Substitutions in a minibinder against a CRAL-TRIO domain-containing protein

The target is a CRAL-TRIO domain-containing protein from Agaricomycetes.

Target sequence: MGKTHQVLTAPAPATEIGPVRTYTAEQQDKIRALREYADTLLLPESDSYHEWEKRWLDRWDTVPRYMRAAKWNLDDGKRRIKGTLEWRREFKPDLIPPDEVRIESETGKIILNGFDNQGRPILYMRPGRENTETSPRQLRHLVWCLERAKDFMPPGQDSLVIIVDYKSTTLRTNPSISIARKVLTILQQHYVETLGRALVVNLPMLLNFFYKGIAPFLDPITRDKMRFNPDLSELIPKEQLDADFGGDFEYEFEPVSYWEQVVSHCRIASDGTRVEEHKHEQGERPADREAEKADMSTDEVDSPYV

Starting binder sequence: LSVDDITPEERASADIVRDYIKREGIDKKVAFYLLTDLYYFFLNFSNGGKKREELLDVFLNYVVSD

This is the structural model for those sequences.
Amino acid sequence: MGKTHQVLTAPAPATEIGPVRTYTAEQQDKIRALREYADTLLLPESDSYHEWEKRWLDRWDTVPRYMRAAKWNLDDGKRRIKGTLEWRREFKPDLIPPDEVRIESETGKIILNGFDNQGRPILYMRPGRENTETSPRQLRHLVWCLERAKDFMPPGQDSLVIIVDYKSTTLRTNPSISIARKVLTILQQHYVETLGRALVVNLPMLLNFFYKGIAPFLDPITRDKMRFNPDLSELIPKEQLDADFGGDFEYEFEPVSYWEQVVSHCRIASDGTRVEEHKHEQGERPADREAEKADMSTDEVDSPYV
Amino acid sequence: LSVDDITPEERASADIVRDYIKREGIDKKVAFYLLTDLYYFFLNFSNGGKKREELLDVFLNYVVSD
């Protein structure tokens, strides 16, 4: 049987989307307060980037994820979300043209394909397939891939899973620490609560020993989110999991077909903007409506202002 | 913060890694840069706050020390 070039763009049938997020009445009040604050920060409607900021902020999961990252401290949530709005104005992750970063994708070092058993899109990262010298374009490509992974999320999903394959990665490391630090800063500060799980396979012996040595420094939630040499089929339906990783999905990466499928599915125009079809792609703010329904006993549980 | 600020369990874990690096003759600069990838991965998920991050820095420098 020949392999396929088809990108899987939907979860397996009957997948229950998770995790399900529930919030106390106090948490719902903080989400509402942070959303009101962040709305005051938006650029004027006359600014061409206003629509992209509003689209990002209006996504149902944005404000709750900043409150989770801030550990429900409203002032810290305000600082974090303001910082991300400022970063997005400079970086413009919504407007990266596909052709600007396509060369970074050509070896399949980052592949978006398939979904886990809770409907999280999967990013396969293969550092051994690195194809370019260190440059800012590597960072812009990663951000482009994170934005596409968000586009792949089915309704109700707010996180993704990474599979990191260290196969063919040498112990003689790449001295690109400045780029790696920038990547982690972006993930920690501007893609807060986006990475739901990291699944690491084919670890070199040194890295496996390091993981064992660092594990006592990690809390149980962090240890559960990171799995080393796991049985991937317990976490990902076999029909969604690339056969290279023990699944039944006989995928063969072909760079032209891959790129066209992702760009087309996500409706990304050549200038990085979206192909216009519906003004409601981000949807209304269902988190406010769900929070309102979850606690009907308070005098202040009124509908959100949007 | 220093190696003396970590628990006996944390110290024993660090010693295993340090002894492995020495036993296998792994270049300490290469070990440091390679281990940095996992270190930053853990920081992305960390719930330990700034003090825990500082202890991880102490740990990383200790395992590549002489």
């Amino acid at each position: 049987m020949g392999k396929t070039h088809q990108v899987l763009t939907a979860p397996a049938p009957a997948t229950e989307i998770g995790p399900v997020r529930t919030y106390t009445a106090e948490q719902q009040d903080k989400i509402r307060a942070l959303r009101e604050y962040a709305d005051t920060l938006l650029l004027p409607e006359s600014d061409s980037y206003h629509e992209w900021e509003k689209r990002w902020l209006d996504r149902w999961d944005t404000v709750p994820r900043y409150m989770r990252a801030a550990k429900w401290n409203l002032d810290d949530g305000k600082r974090r979300i303001k910082g991300t709005l400022e970063w997005r104005r400079e970086f413009k992750p919504d407007l990266i043209p596909p052709d600007e970063v396509r060369i970074e994708s050509e070896t399949g070092k980052i592949i978006l394909n398939g979904f886990d058993n809770q409907g999280r899109p999967i990013l396969y990262m293969r550092p051994g397939r690195e194809n370019t010298e260190t440059s800012p374009r590597q960072l812009r490509h990663l951000v482009w891939c994170l934005e596409r992974a968000k586009d792949f999320m089915p309704p109700g999903q707010d996180s993704l899973v990474i599979i990191v394959d260290y196969k063919s990665t040498t112990l003689r490391t790449n001295p690109s620490i400045s780029i790696a630090r920038k990547v982690l800063t972006i993930l920690q500060q501007h893609y807060v609560e986006t990475l739901g799980r990291a699944l690491v396979v084919n670890l070199p012996m040194l890295l496996n020993f390091f993981y064992k040595g660092i594990a006592p420094f990690l809390d149980p939630i962090t240890r559960d989110k990171m799995r080393f040499n796991p049985d991937l089929s317990e976490l990902i339906p076999k029909e969604q999991l690339d056969a290279d990783f023990g699944g039944d999905f006989e995928y063969e990466f072909e760079p032209v077909s891959y790129w066209e499928q992702v760009v087309s599915h996500c409706r990304i125009a050549s200038d990085g903007t979206r192909v216009e079809e519906h003004k409601h792609e981000q949807g209304e703010r269902p988190a406010d409506r769900e929070a309102e329904k979850a606690d009907m006993s308070t005098d202040e549980v009124d509908s959100p202002y949007v | 913060l220093s190696v003396d600020d970590i628990t006996p369990e944390e110290r024993a874990s660090a010693d295993i890694v340090r002894d492995y690096i020495k036993r296998e003759g792994i270049d300490k600069k290469v070990a440091f840069y390679l281990l940095t990838d996992l270190y930053y991965f853990f920081l992305n998920f960390s719930n330990g706050g700034k003090k825990r991050e500082e202890l991880l820095d102490v740990f990383l420098n200790y395992v590549v020390s002489d």

All structures and binding changes here are computed predictions, not measurements.

Does p.Ala31Thr, in the binder's second helix, make for a better or a worse predicted binder? Neither; it stays comparable. Threonine adds a hydroxyl and a branch, but the binder has no reliable placement on the target with either residue. Ala31 stays.

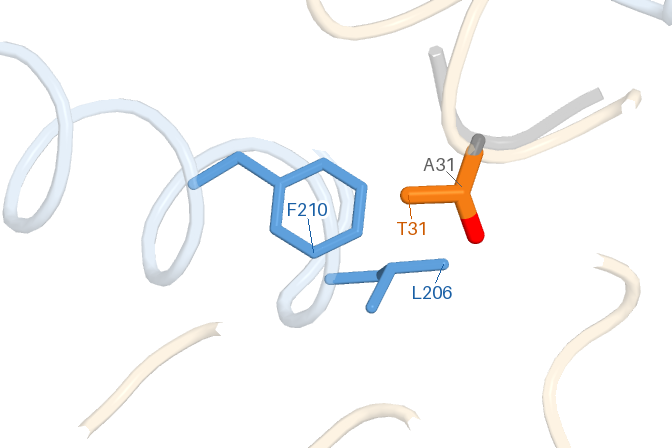
The p.Ala31Thr site, with the old side chain gray, the new one orange, and target Leu206 and Phe210 blue. Only one of the repeated predictions is pictured each time, with dashes for its possible hydrogen bonds; the discussion ignores those that don't recur across predictions.

With p.Tyr33Phe, on the same helix, is modelled binding tightened or loosened? Seemingly neither. With or without the ring's hydroxyl, the binder's position is too uncertain to assign contacts, and the starting design stands.

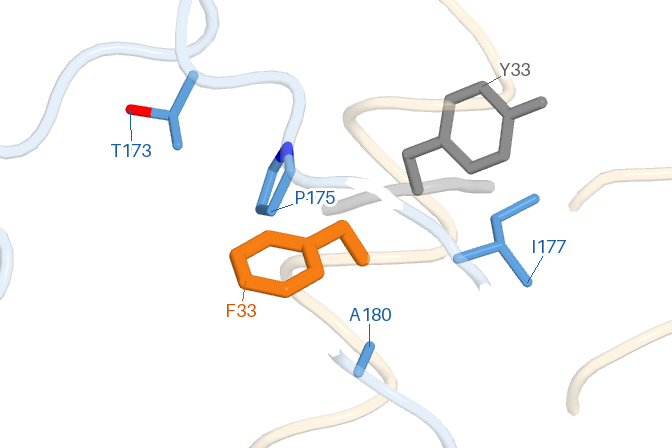
The p.Tyr33Phe site with target Thr173, Pro175, Ile177 and Ala180.

So if we introduce p.Tyr39Ser, further along that helix, does predicted binding go down? No, it holds steady. Trading a large ring for a small polar group leaves the docking unresolved, so Tyr39 is retained.

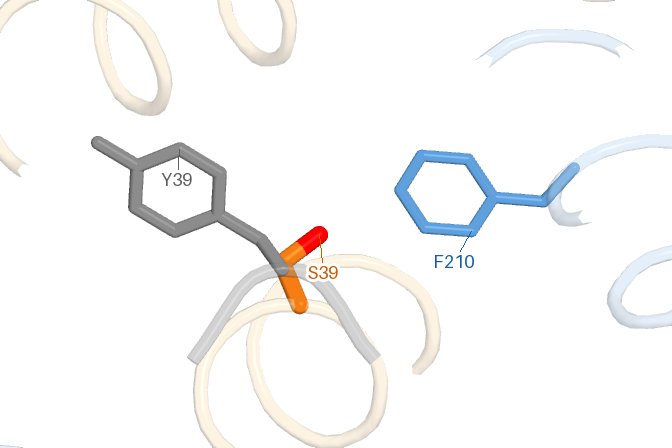
The p.Tyr39Ser site with target Phe210.

Does p.Leu35Ile, also in the second helix, compromise recognition of the target? No, recognition is predicted to improve. The binder now takes up a defined position, with its Ile35 against target Phe210. Isoleucine branches closer to the backbone than leucine, which may fit that ring better. This variant becomes the best design so far.

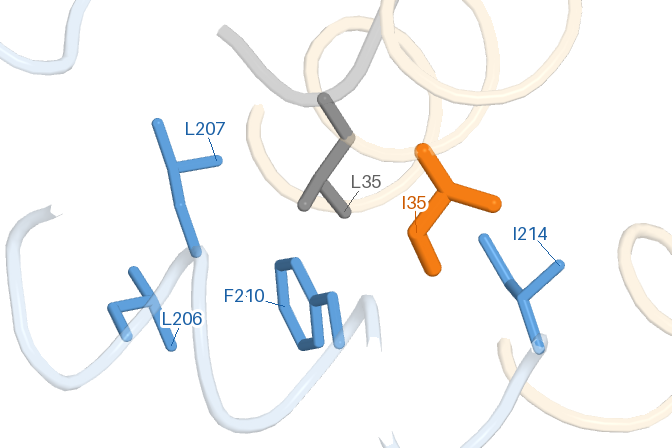
The p.Leu35Ile site with target Leu206, Leu207, Phe210 and Ile214.

Judge the p.Phe59Glu variant, in the third helix: does computed binding drop? Yes, it drops. Binder Phe59 rests on target Gly213, Ile214 and Phe217, whereas with glutamate the complex becomes uncertain. A charge is probably costly to bury on this nonpolar patch, and Phe59 stays.

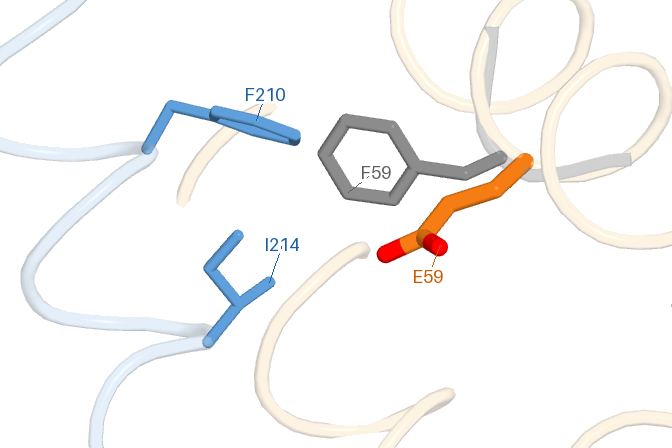
The p.Phe59Glu site, with the old binder laid onto the new pose, and target Phe210 and Ile214.

With Ile35 now in the binder, does p.Tyr33Phe make it better or worse? A worse binder, by prediction. Binder Tyr33 only grazes target Thr173, yet phenylalanine leaves no dependable docking. The hydroxyl may matter once the binder is seated, though so faint a contact hardly explains the loss. Tyrosine stays.

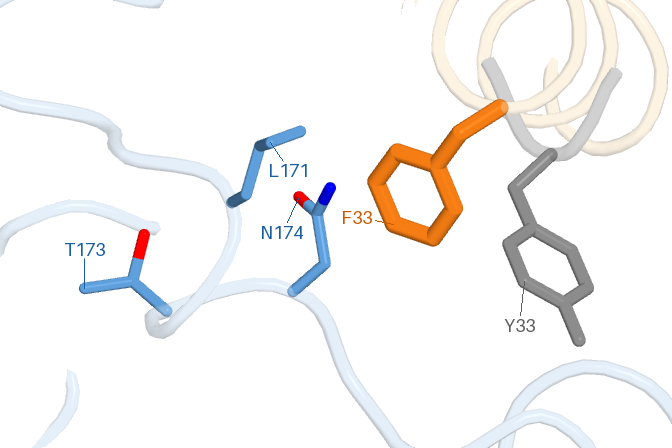
The p.Tyr33Phe site with target Leu171, Thr173 and Asn174.

With p.Phe59Lys, is modelled binding tightened or loosened? Loosened, by the look of it. The ring that covers target Gly213, Ile214 and Phe217 is gone, and the binder's placement is again unclear. Both charges fare badly, suggesting that this patch needs a hydrophobic partner. Phe59 is kept.

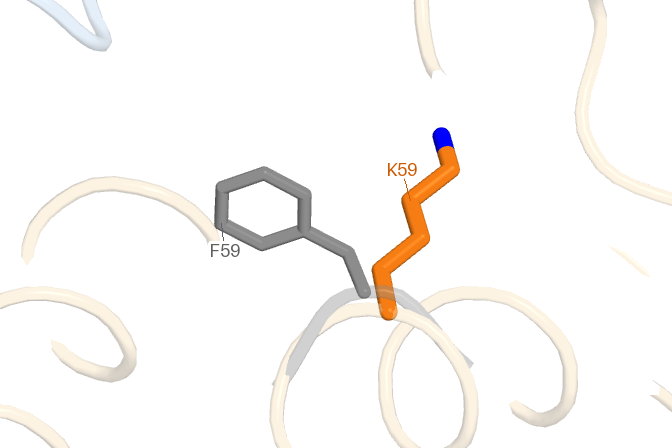
The p.Phe59Lys site, with the old binder laid onto the new pose and no target residue near enough to draw.

If we introduce p.Asn44Ser, late in the second helix, does predicted binding go down? No, it goes up. Asparagine brushes target Leu184 and Gln188, while serine settles against Leu187. Binder Tyr39 gains target Ile214 and Leu218, and the backbone of binder Phe45 gains a hydrogen bond to target Lys225, although binder Phe42 and Phe45 lose some packing. The shorter side chain may let the helix reseat. Ser44 is carried forward.

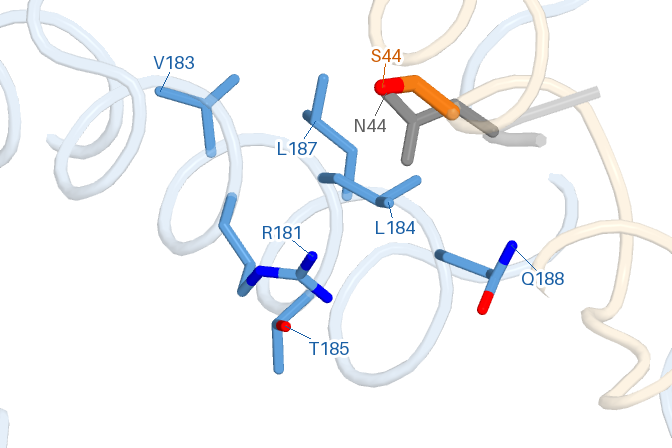
The p.Asn44Ser site with target residues including Leu184, Leu187 and Gln188.

Does p.Tyr39Phe compromise recognition? No, predicted recognition is unaffected. Both rings lie against target Ile214 and Leu218, and phenylalanine also reaches Phe217, while binder Ile35 loses target Ile214. The hydroxyl seems dispensable, but removing it brings no clear advantage, so the substitution is not kept.

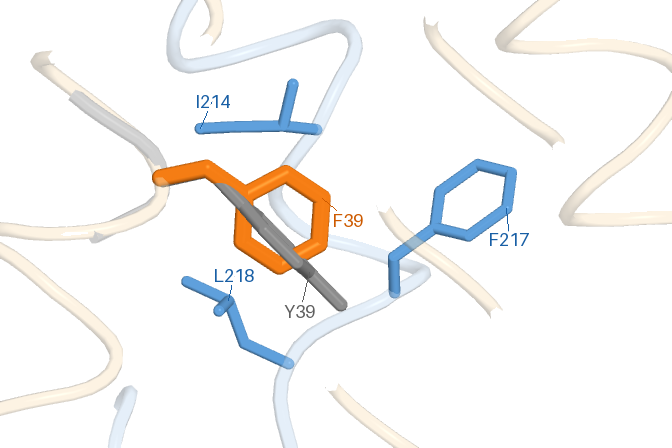
The p.Tyr39Phe site with target Ile214, Phe217 and Leu218.

Judge the p.Tyr39Ile variant: does computed binding drop? No, it climbs. Tyrosine packs against target Ile214 and Leu218, whereas isoleucine only skims Ile214. Some other contacts disappear too, but binder Phe41, Phe42 and Leu56 gain target Val200, Ile214 and Phe217, respectively. A smaller hydrophobic residue may let its neighbours fit better in the seated binder. Ile39 joins the best design so far.

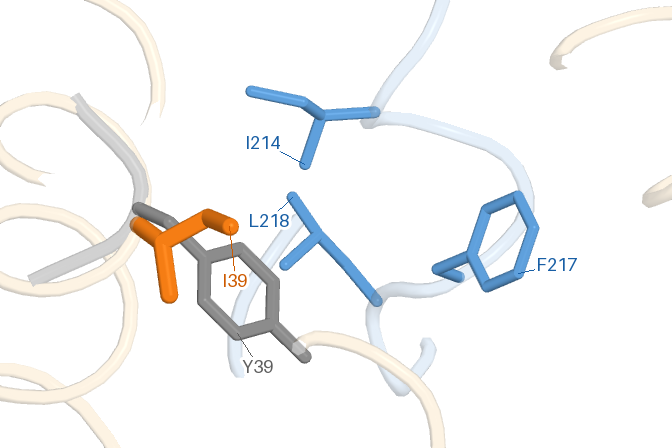
The p.Tyr39Ile site with target Ile214, Phe217 and Leu218.

Would you expect p.Phe45Tyr, at the end of the second helix, to give a better or a worse binder? A worse one, as modelled. Binder Phe45 sits against target Leu195, Ala198 and Lys225. Tyrosine keeps these partners, adds Arg197 and Met226, and hydrogen bonds to the Ala198 backbone, but its own backbone loses the bond to Lys225. Accommodating the hydroxyl may cost more than it returns. Phe45 stays.

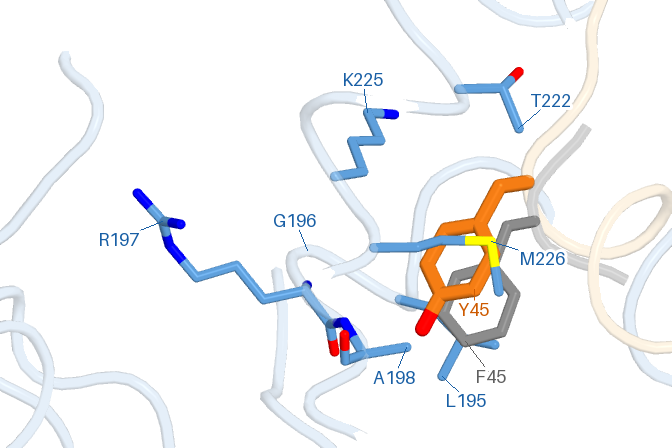
The p.Phe45Tyr site with target residues including Leu195, Arg197, Ala198, Lys225 and Met226.

With p.Ile6Phe, in the loop before the first helix, is predicted binding tightened or loosened? Tightened, by the look of it. Both residues meet target Phe217, so the contacts alone do not explain the gain; perhaps two aromatic rings pack more favorably. Phe6 is carried forward.

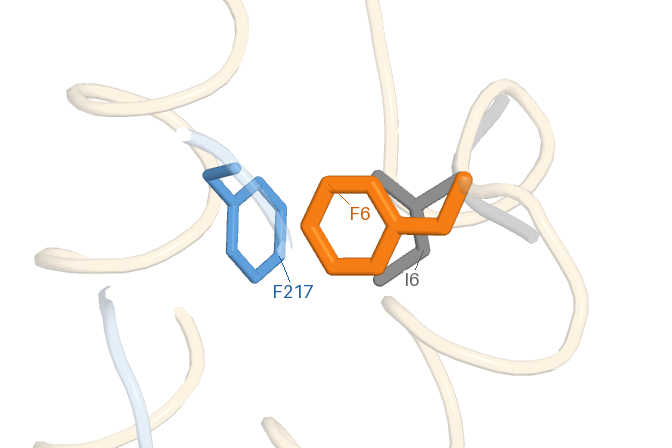
The p.Ile6Phe site with target Phe217.

So if we introduce p.Glu10Gln, in the first helix, does modelled binding go down? No, it holds steady. Both side chains lie along target Pro216 and Phe217. The amide adds a hydrogen bond to the Pro216 backbone, and binder Arg52 forms a salt bridge with target Asp219, but these may merely replace interactions with water. Glu10 stays.

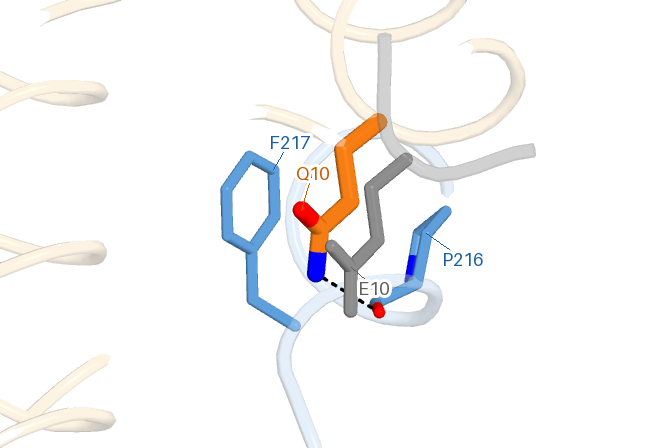
The p.Glu10Gln site with target Pro216 and Phe217.

Does p.Phe42Val, in the second helix, compromise recognition? No, recognition is predicted to improve. Phenylalanine touches target Tyr211, Ile214, Leu218, Met226 and Phe228; valine keeps only Tyr211 and Leu218. Meanwhile, binder Leu38 trades target Leu207 for Tyr211, and binder Tyr33 gains target Leu171 and a hydrogen bond to the Pro175 backbone. Less bulk may help the whole helix settle. Val42 enters the best design so far.

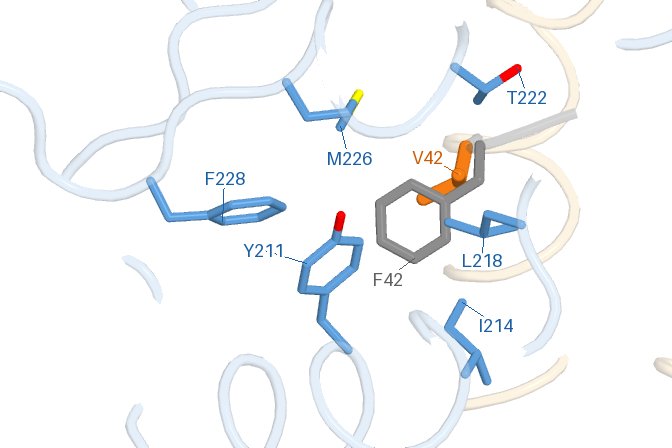
The p.Phe42Val site with target residues including Tyr211, Ile214, Leu218, Met226 and Phe228.

Judge the p.Ile26Pro variant, in the loop between the first two helices: does computed binding drop? Yes, it drops steeply. Isoleucine lightly touches target Leu206, and proline finds no lasting partner. The binder shifts: its Tyr20 and Lys28 gain target Leu206, while its Ser13, Val17 and Tyr33 lose target Pro216, Phe209 and Leu171, respectively. Proline's restricted backbone probably reshapes the loop. Ile26 stays.

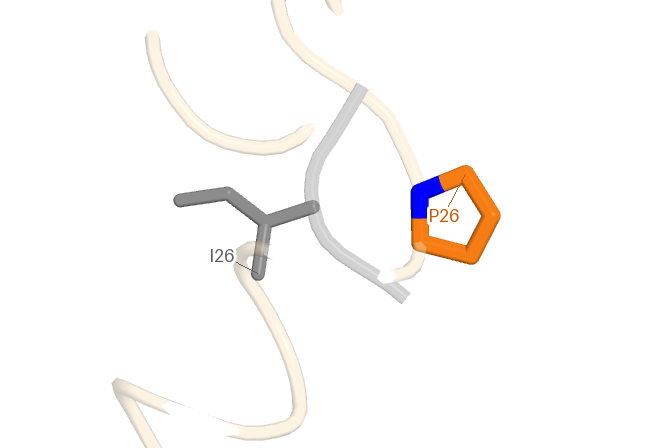
The p.Ile26Pro site, with the old binder laid onto the new pose and no target residue near enough to draw.

Does p.Leu56Phe, in the third helix, give a better or a worse predicted binder? Neither; it stays comparable. Leucine already covers target Ile214 and Phe217, and the ring adds Leu218. Binder Glu53 exchanges a hydrogen bond to target Gln188 for a salt bridge with Arg181. Either hydrophobic residue seems adequate, and Leu56 remains.

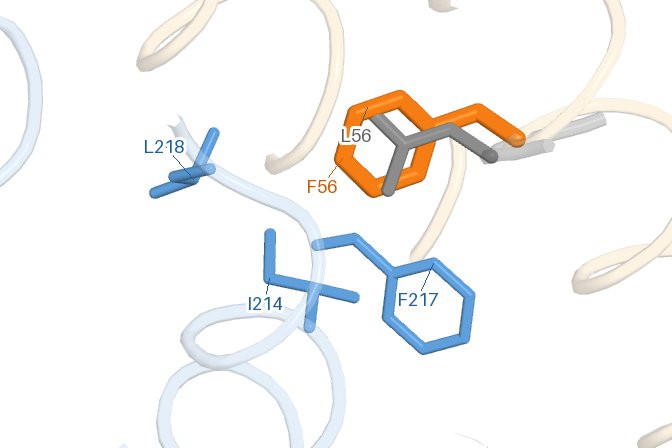
The p.Leu56Phe site with target Ile214, Phe217 and Leu218.

With p.Tyr40Trp, in the second helix, is modelled binding tightened or loosened? Greatly loosened, by the look of it. Tyrosine lies across target Ala180, Arg181 and Leu184, whereas tryptophan meets Ile177 and Ala180. Binder Tyr33 and Thr36 lose target Ile177, and binder Leu34 loses target Leu171, suggesting that the larger ring crowds out its neighbours. Tyr40 stays.

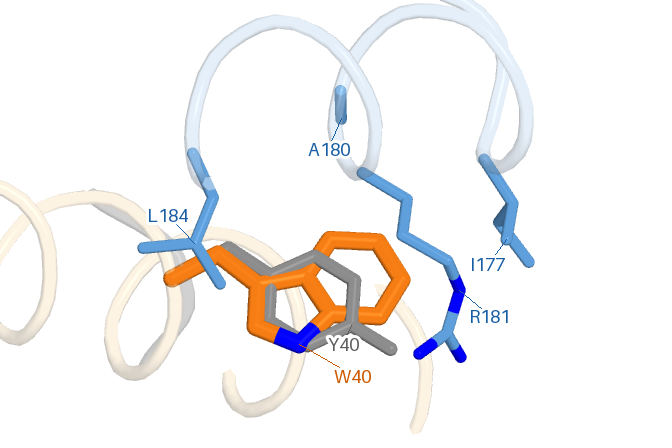
The p.Tyr40Trp site with target Ile177, Ala180, Arg181 and Leu184.

The best design overall carries p.Ile6Phe, p.Leu35Ile, p.Tyr39Ile, p.Phe42Val and p.Asn44Ser. It is predicted to bind far better than the start, with a confidently modelled interface.

Its sequence: LSVDDFTPEERASADIVRDYIKREGIDKKVAFYLITDLIYFVLSFSNGGKKREELLDVFLNYVVSD

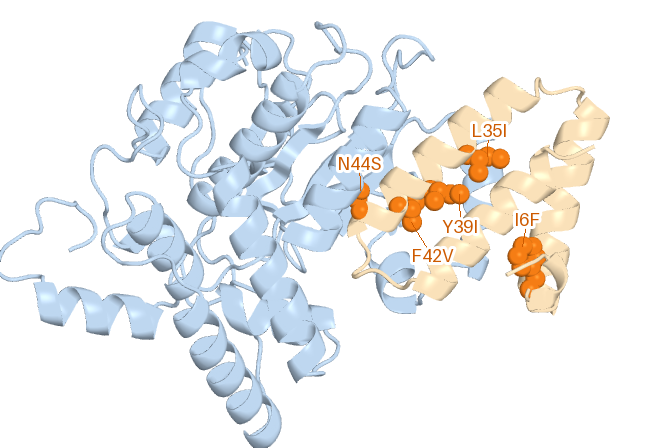
The final complex, with the target pale blue, the binder pale orange and the substituted side chains as orange spheres.

What, then, does this target want? The predictions favor a hydrophobic second helix with carefully sized side chains. Binder Ile35, Leu38, Ile39 and Val42 cover target Phe210, Tyr211, Ile214 and Leu218, and the small binder Ser44 fits against target Leu187. Rings suit other positions on this helix: Tyr33 by target Pro175, Tyr40 by target Leu184, Phe41 by target Val200 and Phe45 by target Lys225. Around target Phe217, the predictions favor nonpolar cover from binder Phe6, Phe59 and either leucine or phenylalanine at position 56.

In the binder, they disfavor a charge at position 59, proline at 26, tryptophan at 40, an added hydroxyl at 45 and, once it is seated, loss of the hydroxyl at 33. Extra contacts alone do not ensure better predicted binding; a side chain apparently must also leave its neighbours room to fit.